How does a small helical protein hold on to a surface that is both positively charged and greasy? Arginines offer salt bridges, but water competes for them, while phenylalanines and leucines call for nonpolar partners of a fitting shape. Our target, a HigA family addiction module antidote protein from Betaproteobacteria, sets the two chemistries side by side.

The target sequence is: MMTIVRAGFGPRIFLPVVRGPARAPRHPGRFLETRFMRPAGISQDALARALGVSRRRVNELTRGRRAFTPDTAVRLGIFFGTDPLLWMHLQAAWDTHIAWRSLCGTADG

The starting binder, a minibinder of 93 residues, is: MSEEEEEYEEEEERLAKEALKNNQRLREYYAELRKRGKLSPEYDDEIVEFMRDFMNKIVIALMDGDPEKGIKEIKKLQKEAKKYIKKLEKELQ

Modelled complex:
């Protein structure tokens, strides 16, 4: 039997290491799309122009084909007025979730 | 997605839209106060910090693993933002 990570070292709202989390973390590209772009009415093309990056890069980020990097996080933080580290936290939470799922599998349904 | 999870997703999107609108109003009133020369350097910094804190806390709440808790926090933050918006609005009169 292998136990990868089960201990809580204090409450961290964004880490899926608690017993029975209420929900899985959201993919960071999905978060960007559903919590910022769609509510603000910002298209991929408009966001790309605002960030100074290609539309392809924005498309890949929102579709989950490109990881959020520190460069991306800073650009988003400046544009939306948020701490860039929050964007990196989203990516880390997702990556950890994927690793957890791969190593531990899903419990019985 | 479960019916309950779908309801949380819809509510969170609605609240995110409201938060972005409030942030836009904050930015507009800030820009107007600045244009009219009504901002000391200290007050300027205070408003900018409020706007950053607001958006950061909204994002943190939207990331909450317990959607009911996150939604409650966002509603509290919206009330605080609306009070601050009214304060800025009065200073523009």
């Amino acid at each position: 039997m292998m136990t990868i990570v089960r201990a809580g070292f204090g409450p961290r709202i964004f880490l899926p290491v608690v017993r029975g989390p209420a929900r899985a973390p959201r993919h960071p590209g999905r978060f960007l799309e559903t919590r910022f772009m769609r509510p603000a009415g910002i298209s991929q093309d408009a966001l790309a122009r605002a960030l100074g990056v290609s539309r392809r890069r924005v498309n890949e980020l929102t579709r989950g084909r490109r990881a959020f990097t520190p460069d991306t996080a800073v650009r988003l933080g400046i544009f939306f007025g948020t701490d860039p580290l929050l964007w990196m936290h989203l990516q880390a939470a997702w990556d950890t979730h994927i690793a957890w799922r791969s190593l531990c599998g899903t419990a019985d349904g | 997605m479960s019916e309950e999870e779908e309801e949380y997703e819809e509510e969170e999107e609605r609240l995110a839209k409201e938060a972005l609108k409030n942030n836009q109003r904050l930015r507009e009133y800030y820009a107007e106060l600045r244009k009219r020369g009504k901002l000391s350097p200290e007050y300027d910094d205070e408003i900018v910090e409020f706007m950053r804190d607001f958006m950061n806390k909204i994002v943190i709440a939207l990331m909450d693993g317990d959607p009911e808790k996150g939604i409650k926090e966002i509603k509290k933050l919206q009330k605080e933002a609306k009070k601050y918006i009214k304060k800025l609005e009065k200073e523009l009169q």

The binder's first helix lays Glu9, Glu12 and Glu13 against the target's Arg23, Arg26, Arg35 and Arg38. Its second helix covers the target's Phe31, Phe36 and Leu86, and the following loop meets the target's Arg23. Each round mutates the baseline, meaning the best binder so far. All the structures and changes in binding here come from computation, with nothing measured.

Suppose the baseline acquires E12D/M55I/P67A: which way does binding move? Sharply downward, by prediction. In the baseline, the binder's Glu12 forms salt bridges with the target's Arg23, Arg26 and Arg35, Met55 rests on the target's Phe36 and Thr82, and Pro67 lies against its Arg23. The variant cannot be placed reliably, so we have no new contacts to inspect. A shorter acid, a branched side chain or the missing proline ring could each be responsible.

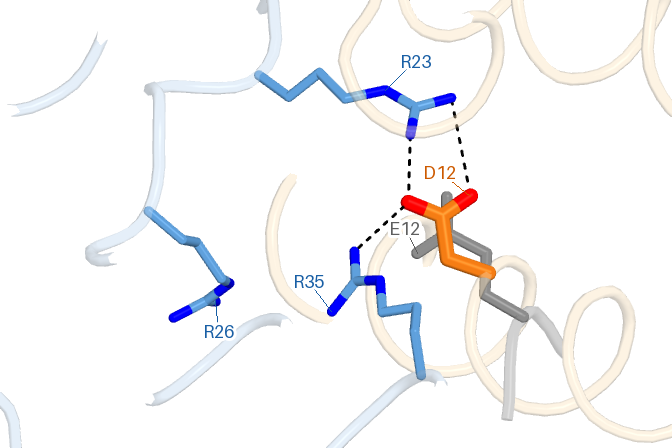
E12D is shown with the target's Arg23, Arg26 and Arg35, with the old side chain in gray, the new one in orange and target residues in blue. In every panel, a dashed line is a polar contact in that particular model; the discussion ignores those that don't recur across predictions.

Would M63F count as an affinity-maturing mutation? No, it is predicted to erode affinity. The binder's Met63 touches the target's Phe31, His89 and Leu90, while phenylalanine gives up His89 and reaches Pro25 and Ala93. The binder's Arg27 gains a hydrogen bond to the backbone of target Phe79, but its Gly65 loses the backbone hydrogen bond with target Arg23. Perhaps the rigid ring is too bulky and displaces the neighboring loop.

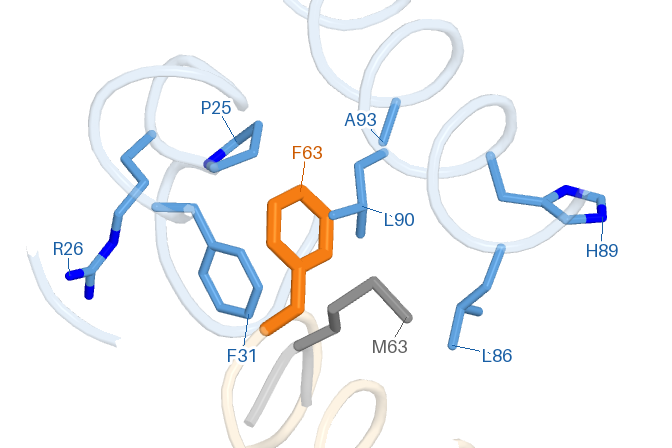
M63F is shown with target residues including Pro25, Phe31, His89, Leu90 and Ala93.

Where does E9Q/D64A stand relative to the baseline? About level in predicted binding. The binder's Gln9 trades salt bridges with target Arg26 and Arg35 for a hydrogen bond to Arg35. In the binder's loop, positions 64 and 65 both lose their backbone hydrogen bonds to target Arg23. The contacts do not explain why these losses cost so little, and we keep the baseline.

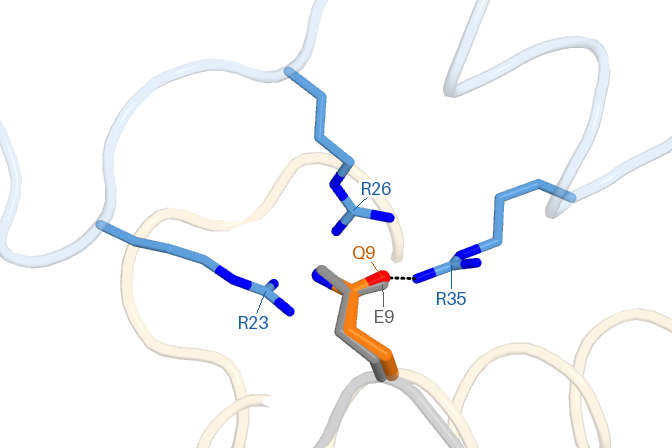
E9Q is shown with the target's Arg23, Arg26 and Arg35.

If the baseline takes on E9D, which direction does binding go? Upward, most likely. The binder's Asp9 keeps the salt bridges that glutamate makes with target Arg26 and Arg35, while its Ala16 slips away from target Pro39. A shorter acid may give up less freedom on pairing, though the contacts themselves show no reason for the gain. E9D is carried forward.

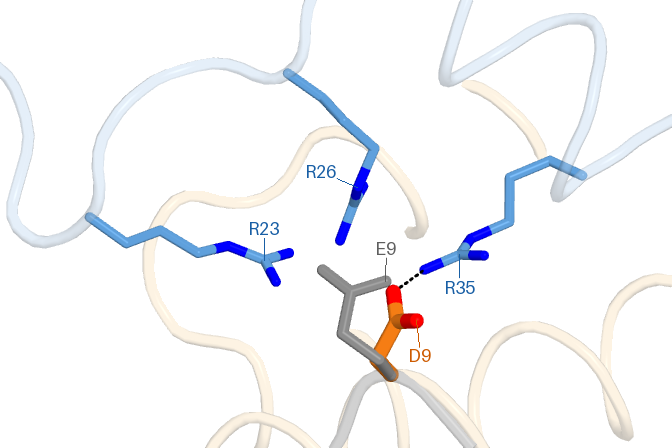
E9D is shown with the target's Arg23, Arg26 and Arg35.

Does E12Q/K17Y/D64E mature affinity? No, the computed affinity falls steeply. The binder's Gln12 hydrogen-bonds to target Arg26 and Arg35, but the salt bridges are gone, including the one to Arg23. Its Tyr17 sits on target Pro39 as lysine does, and its Glu64 loses the backbone hydrogen bond to target Arg23. Neutralizing an acid amid arginines is a plausible cause, although these mutations cannot be separated.

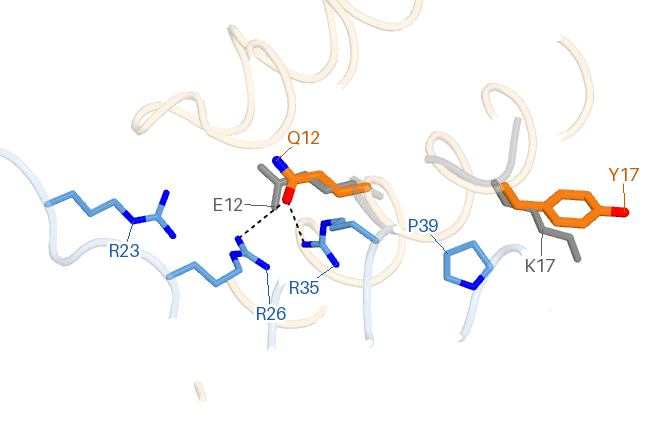
E12Q and K17Y are shown with the target's Arg23, Arg26, Arg35 and Pro39.

How does E13K/N23D/D64G compare with the baseline? It is expected to fall behind. The binder's Glu13 pairs with target Arg38, whereas lysine lies on target Thr34 and Arg35, probably suffering repulsion from the latter. Binder position 23 only grazes target Phe80 either way, and Gly64 drops the backbone hydrogen bond to target Arg23. New hydrogen bonds from the binder's Arg27 to the backbone of target Phe79 and Phe80 do not rescue the combination.

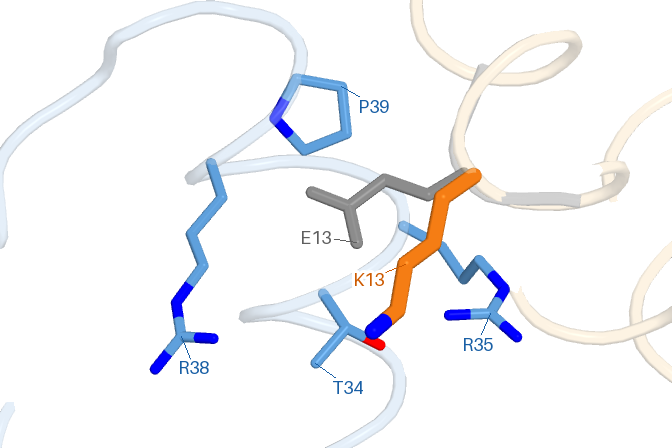
E13K is shown with the target's Thr34, Arg35, Arg38 and Pro39.

Imagine adding D9S/E13D: what happens to binding? It drops a long way in the prediction. The binder's Ser9 forfeits the salt bridges to target Arg26 and Arg35, and its Asp13 abandons target Arg38 for Arg35. Although the binder's Asn23 gains a hydrogen bond to the backbone of target Phe80, the acids now seem to cover less of the arginine cluster.

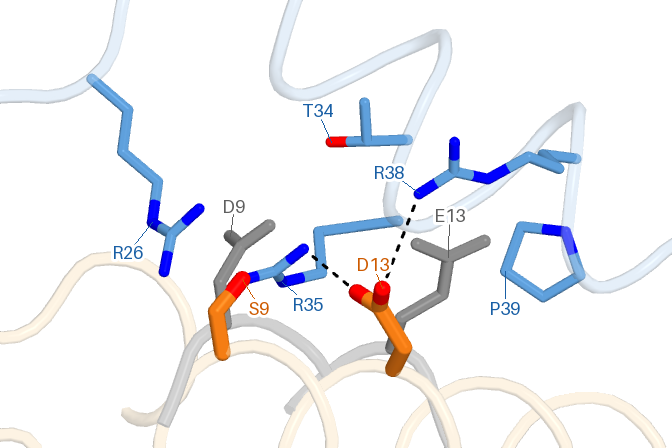
E13D and D9S are shown with target residues including Arg26, Arg35 and Arg38.

Would we call E12M/R27H/I60V affinity-maturing? No, predicted affinity suffers badly. The binder's Met12 can lie along target Arg35 but cannot form salt bridges. Its His27 loses arginine's faint contact with target residues 78 to 81, and Val60 hardly reaches target Leu86. Elsewhere the binder's Pro67 leaves target Arg23, while Ala16 and Val59 pick up target Pro39 and Thr82, respectively. That added packing seems a poor exchange for the lost charge and other contacts.

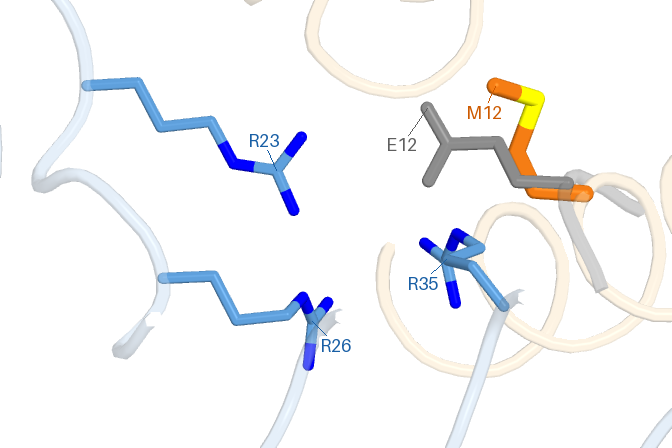
E12M is shown with the target's Arg23, Arg26 and Arg35.

Where would you place Y29D/M63A against the baseline? Ahead, according to the prediction. Binder position 29 has no lasting contact with the target before or after. Ala63 only brushes target Phe31 and Leu90, where methionine packs against both, and the binder's Asn56 now settles against target Asp83. Together with M63F, this suggests that less bulk lets the helix seat better, but this round cannot divide the credit. Both mutations join the baseline.

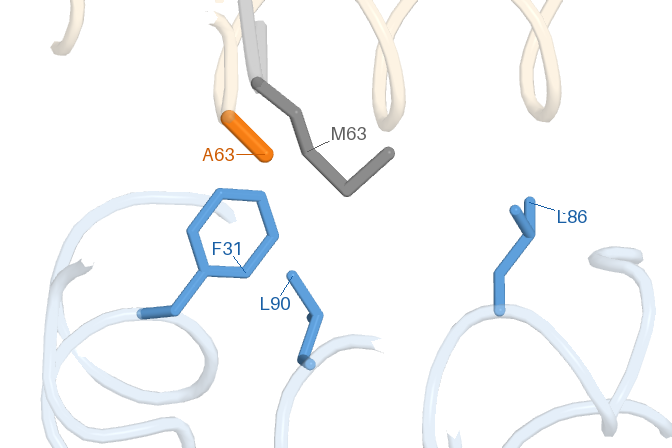
M63A is shown with the target's Phe31, Leu86 and Leu90.

Should the baseline acquire N56K, which way would binding shift? Far downward, most likely. The binder's Asn56 hydrogen-bonds to the backbone of target Asp83 and nestles against Asp83 and Leu86. With lysine, no trustworthy arrangement of the complex emerges. A nearby aspartate may seem to invite a positive charge, but the existing bond is to its backbone, which probably suits a compact amide better.

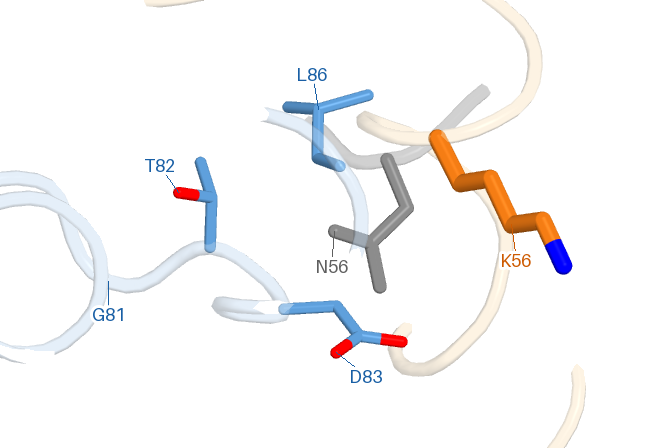
N56K is shown with the target's Gly81, Thr82, Asp83 and Leu86.

Is E4K/I58L/G65A an affinity-maturing combination? Yes, it is predicted to mature affinity. Binder position 4 stays clear of the target, Leu58 just reaches target Phe36, and Ala65 preserves the backbone hydrogen bond with target Arg23. The binder's Arg27 gains hydrogen bonds to the backbone of target Phe79 and Phe80, and its Met55 reaches that same Phe80.

In exchange, the binder's Glu12 lets go of target Arg26, Ala16 of target Arg35, and Asn56 of its packing on target Asp83. The binder may be seating itself a little differently, with no single mutation identifiable as the cause. All three are carried forward.

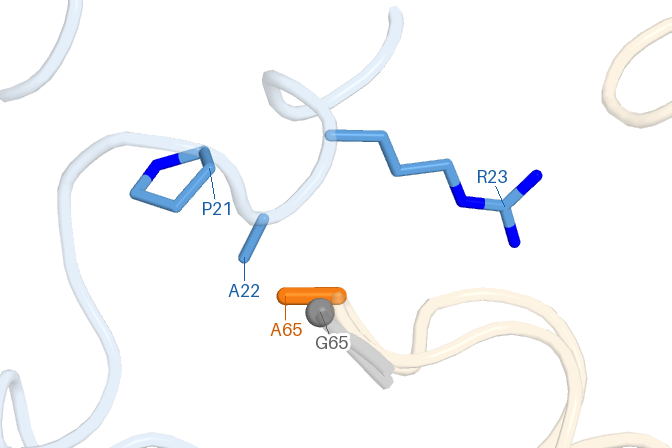
G65A is shown with the target's Pro21, Ala22 and Arg23.

Where does D29Y stand beside this baseline? Level with it, as modelled. Neither residue at binder position 29 engages the target, although the binder's Glu12 regains its salt bridge with target Arg26. This reversal suggests that M63A supplies the earlier gain from Y29D/M63A, bearing in mind that the background has since changed. Asp29 stays.

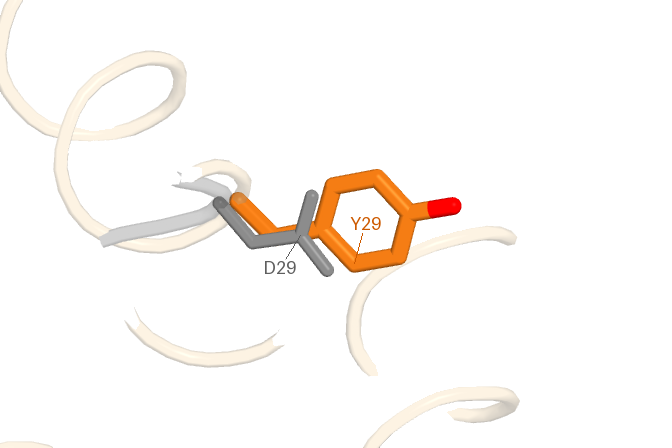
D29Y is shown, with no target residue near enough to draw.

Suppose we introduce D9E/L62W: where does binding go? Steeply down, the prediction says. The binder's Glu9 still pairs with target Arg26 and Arg35, and Trp62 touches the same target residues as leucine, Phe31, Arg35 and Phe36. However, the binder's Lys17 comes off target Pro39 and its Met55 off target Phe80. The large indole may wedge the surfaces apart, but undoing the favorable E9D probably contributes too.

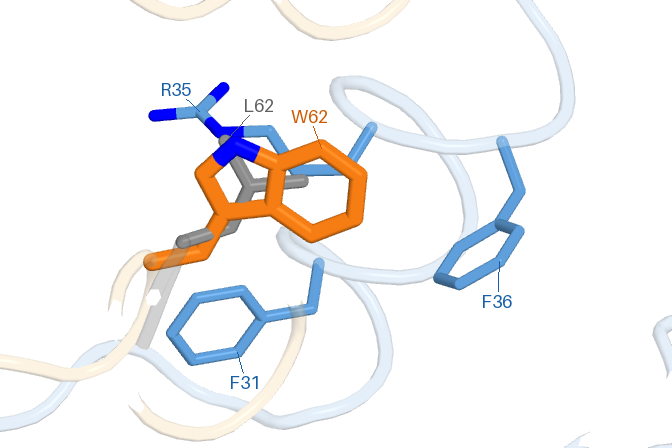
L62W is shown with the target's Phe31, Arg35 and Phe36.

Would Q78N qualify as affinity-maturing? No, predicted affinity stays flat. Position 78, in the binder's third helix, makes no steady contact with the target as either amide, so shortening it presumably goes unnoticed at the interface. The baseline stands.

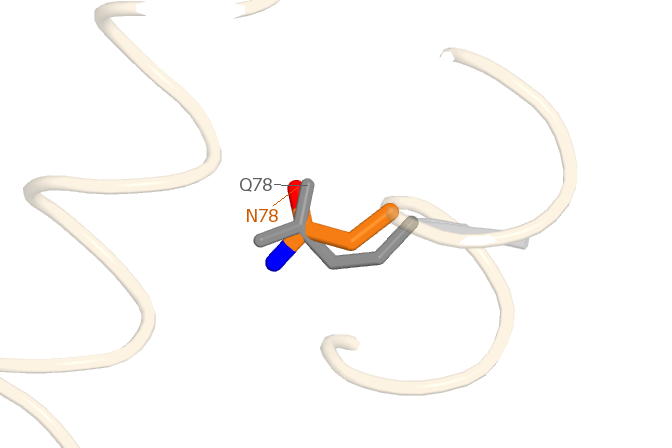
Q78N is shown, with no target residue within drawing range.

Can you tell where R34K ranks against the baseline? Alongside it in computed binding. This swap in the binder's first helix preserves the positive charge, and neither side chain holds on to the target. We retain the arginine.

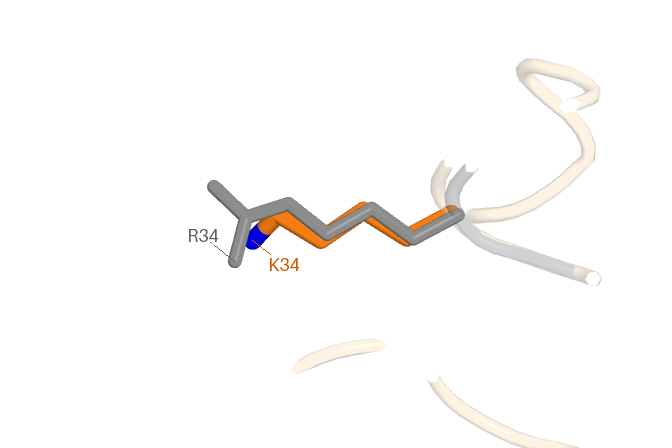
R34K is shown without any nearby target residue.

Given K21Q/Q24A, which direction would binding move? Probably nowhere. These positions share the binder's first helix with the interface acids, yet neither has a persistent partner on the target before or after. Removing a charge and trimming an amide here seem harmless, and the baseline is unchanged.

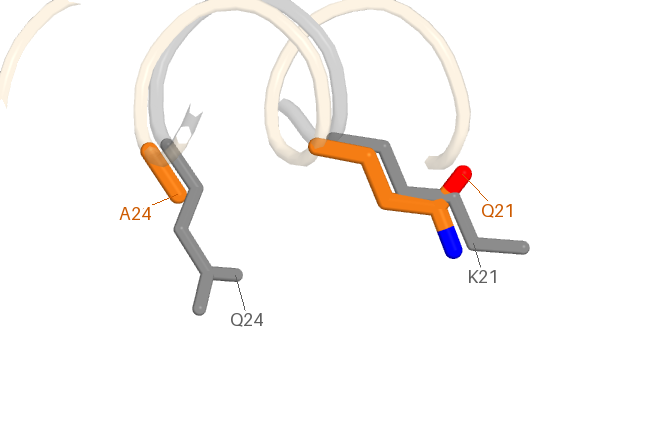
K21Q and Q24A are shown, with no target residue close by.

Does E6I/E12Q/K57H mature affinity? No, it is expected to weaken it. Binder positions 6 and 57 remain out of contact, while Gln12 replaces salt bridges to target Arg23 and Arg35 with a hydrogen bond to Arg35. The binder's Arg27 loses its bonds to the target backbone and its Met55 leaves target Thr82, though its Leu20 gains target Pro39. The lost charge at position 12 is again the likeliest suspect.

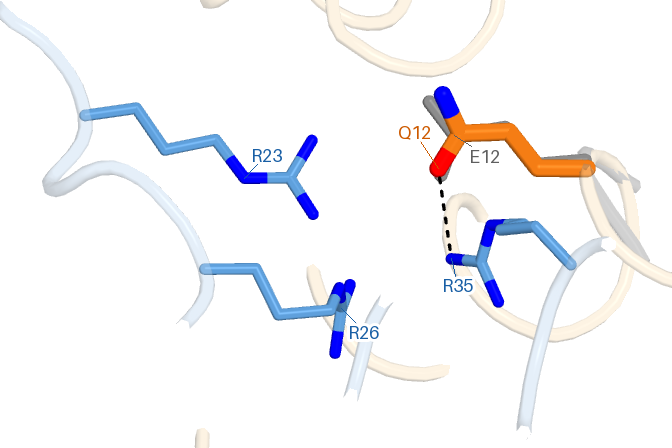
E12Q is shown with the target's Arg23, Arg26 and Arg35.

Where does A16L/K17E fall relative to the baseline? Far behind, by prediction. The binder's Ala16 and Lys17 both lie against target Pro39, and the variant yields no dependable placement. Leucine may not fit where alanine does, or glutamate may be a poor substitute for the long hydrocarbon stem of lysine. We cannot tell which.

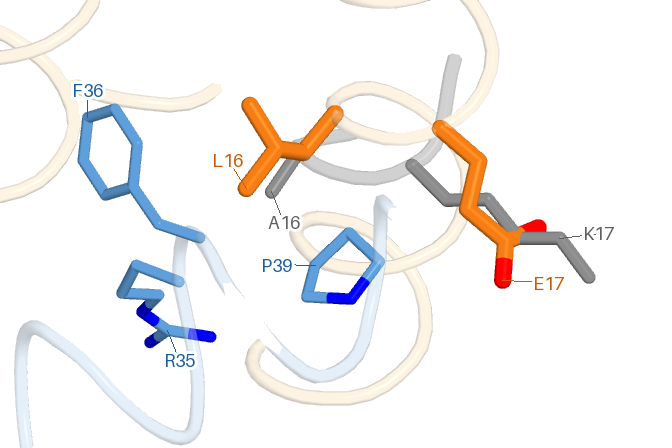
A16L and K17E are shown with the target's Arg35, Phe36 and Pro39.

If the baseline acquires E12Q/R52G/K69E, how does binding respond? It most likely declines. The binder's Gln12 still reaches target Arg23 and Arg35, but through hydrogen bonds in place of salt bridges. Its Gly52 loses a light touch on target Gly81 and Asp83 and may loosen the helix, while position 69 remains uninvolved. Hydrogen bonds also vanish between binder Arg27 and target Phe80, and between binder Asp64 and target Arg23. Keeping the same partners at position 12 appears insufficient without the charge, though the accompanying mutations may share the blame.

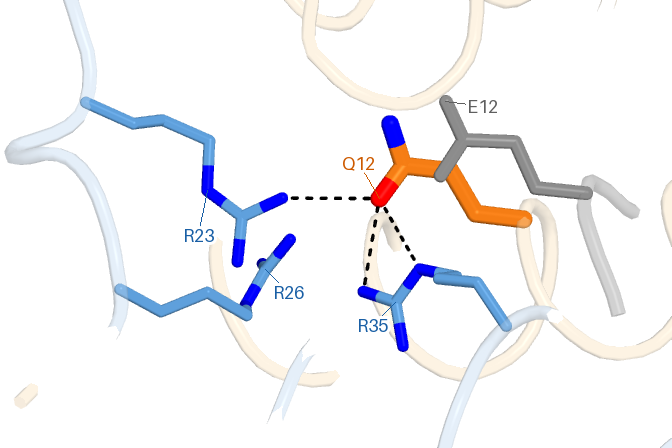
E12Q is shown beside the target's Arg23, Arg26 and Arg35.

Which design comes out best overall? It is the baseline from round 11, carrying E4K/E9D/Y29D/I58L/M63A/G65A. It is predicted to bind far better than the starting design, and its interface is modelled with confidence.

Its sequence is: MSEKEEEYDEEEERLAKEALKNNQRLREDYAELRKRGKLSPEYDDEIVEFMRDFMNKLVIALADADPEKGIKEIKKLQKEAKKYIKKLEKELQ

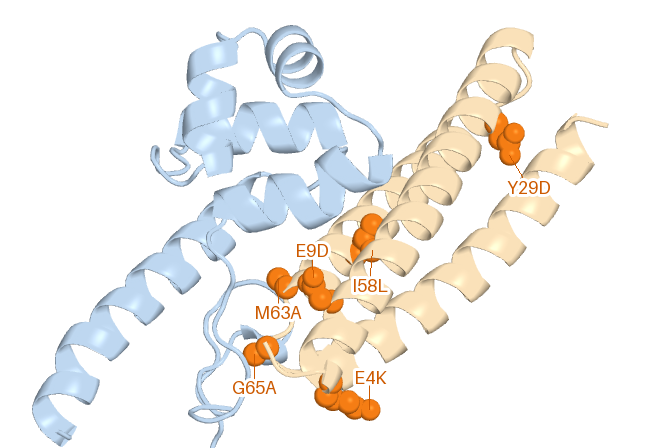
The final complex has the target in pale blue and the binder in pale orange, with side chains that differ from the start as orange spheres.

So what does this target want from a binder? Facing its arginines, the predictions favor acids of particular lengths: Asp9 for target Arg26 and Arg35, Glu12 for target Arg23 and Arg35, and Glu13 for target Arg38. Every variant that replaces the binder's Glu12 or Glu13 loses ground, although always in company with other mutations. Position 9 is more forgiving of a lost charge, at least when glutamine comes with D64A.

Over the target's Phe31, Phe36 and Leu86, the favored designs use moderately sized nonpolar side chains, the binder's Leu20, Met55, Val59, Ile60 and Leu62, with a small alanine at 63. The binder's Ala16 and Lys17 cover target Pro39, and its compact Asn56 bonds to the backbone of target Asp83. Hydrogen bonds from the binder's Arg27 to the backbone of target Phe79 and Phe80, and from its loop at 64 and 65 to target Arg23, complete the interface without by themselves ensuring a predicted gain.

The predictions argue against phenylalanine at binder position 63 and lysine at 56, and, less directly, against bulk at 16 or 62 and a positive charge at 13. Binder positions 21, 24, 29, 34 and 78 lie off the interface, and the substitutions tried there alone leave predicted binding about where it is.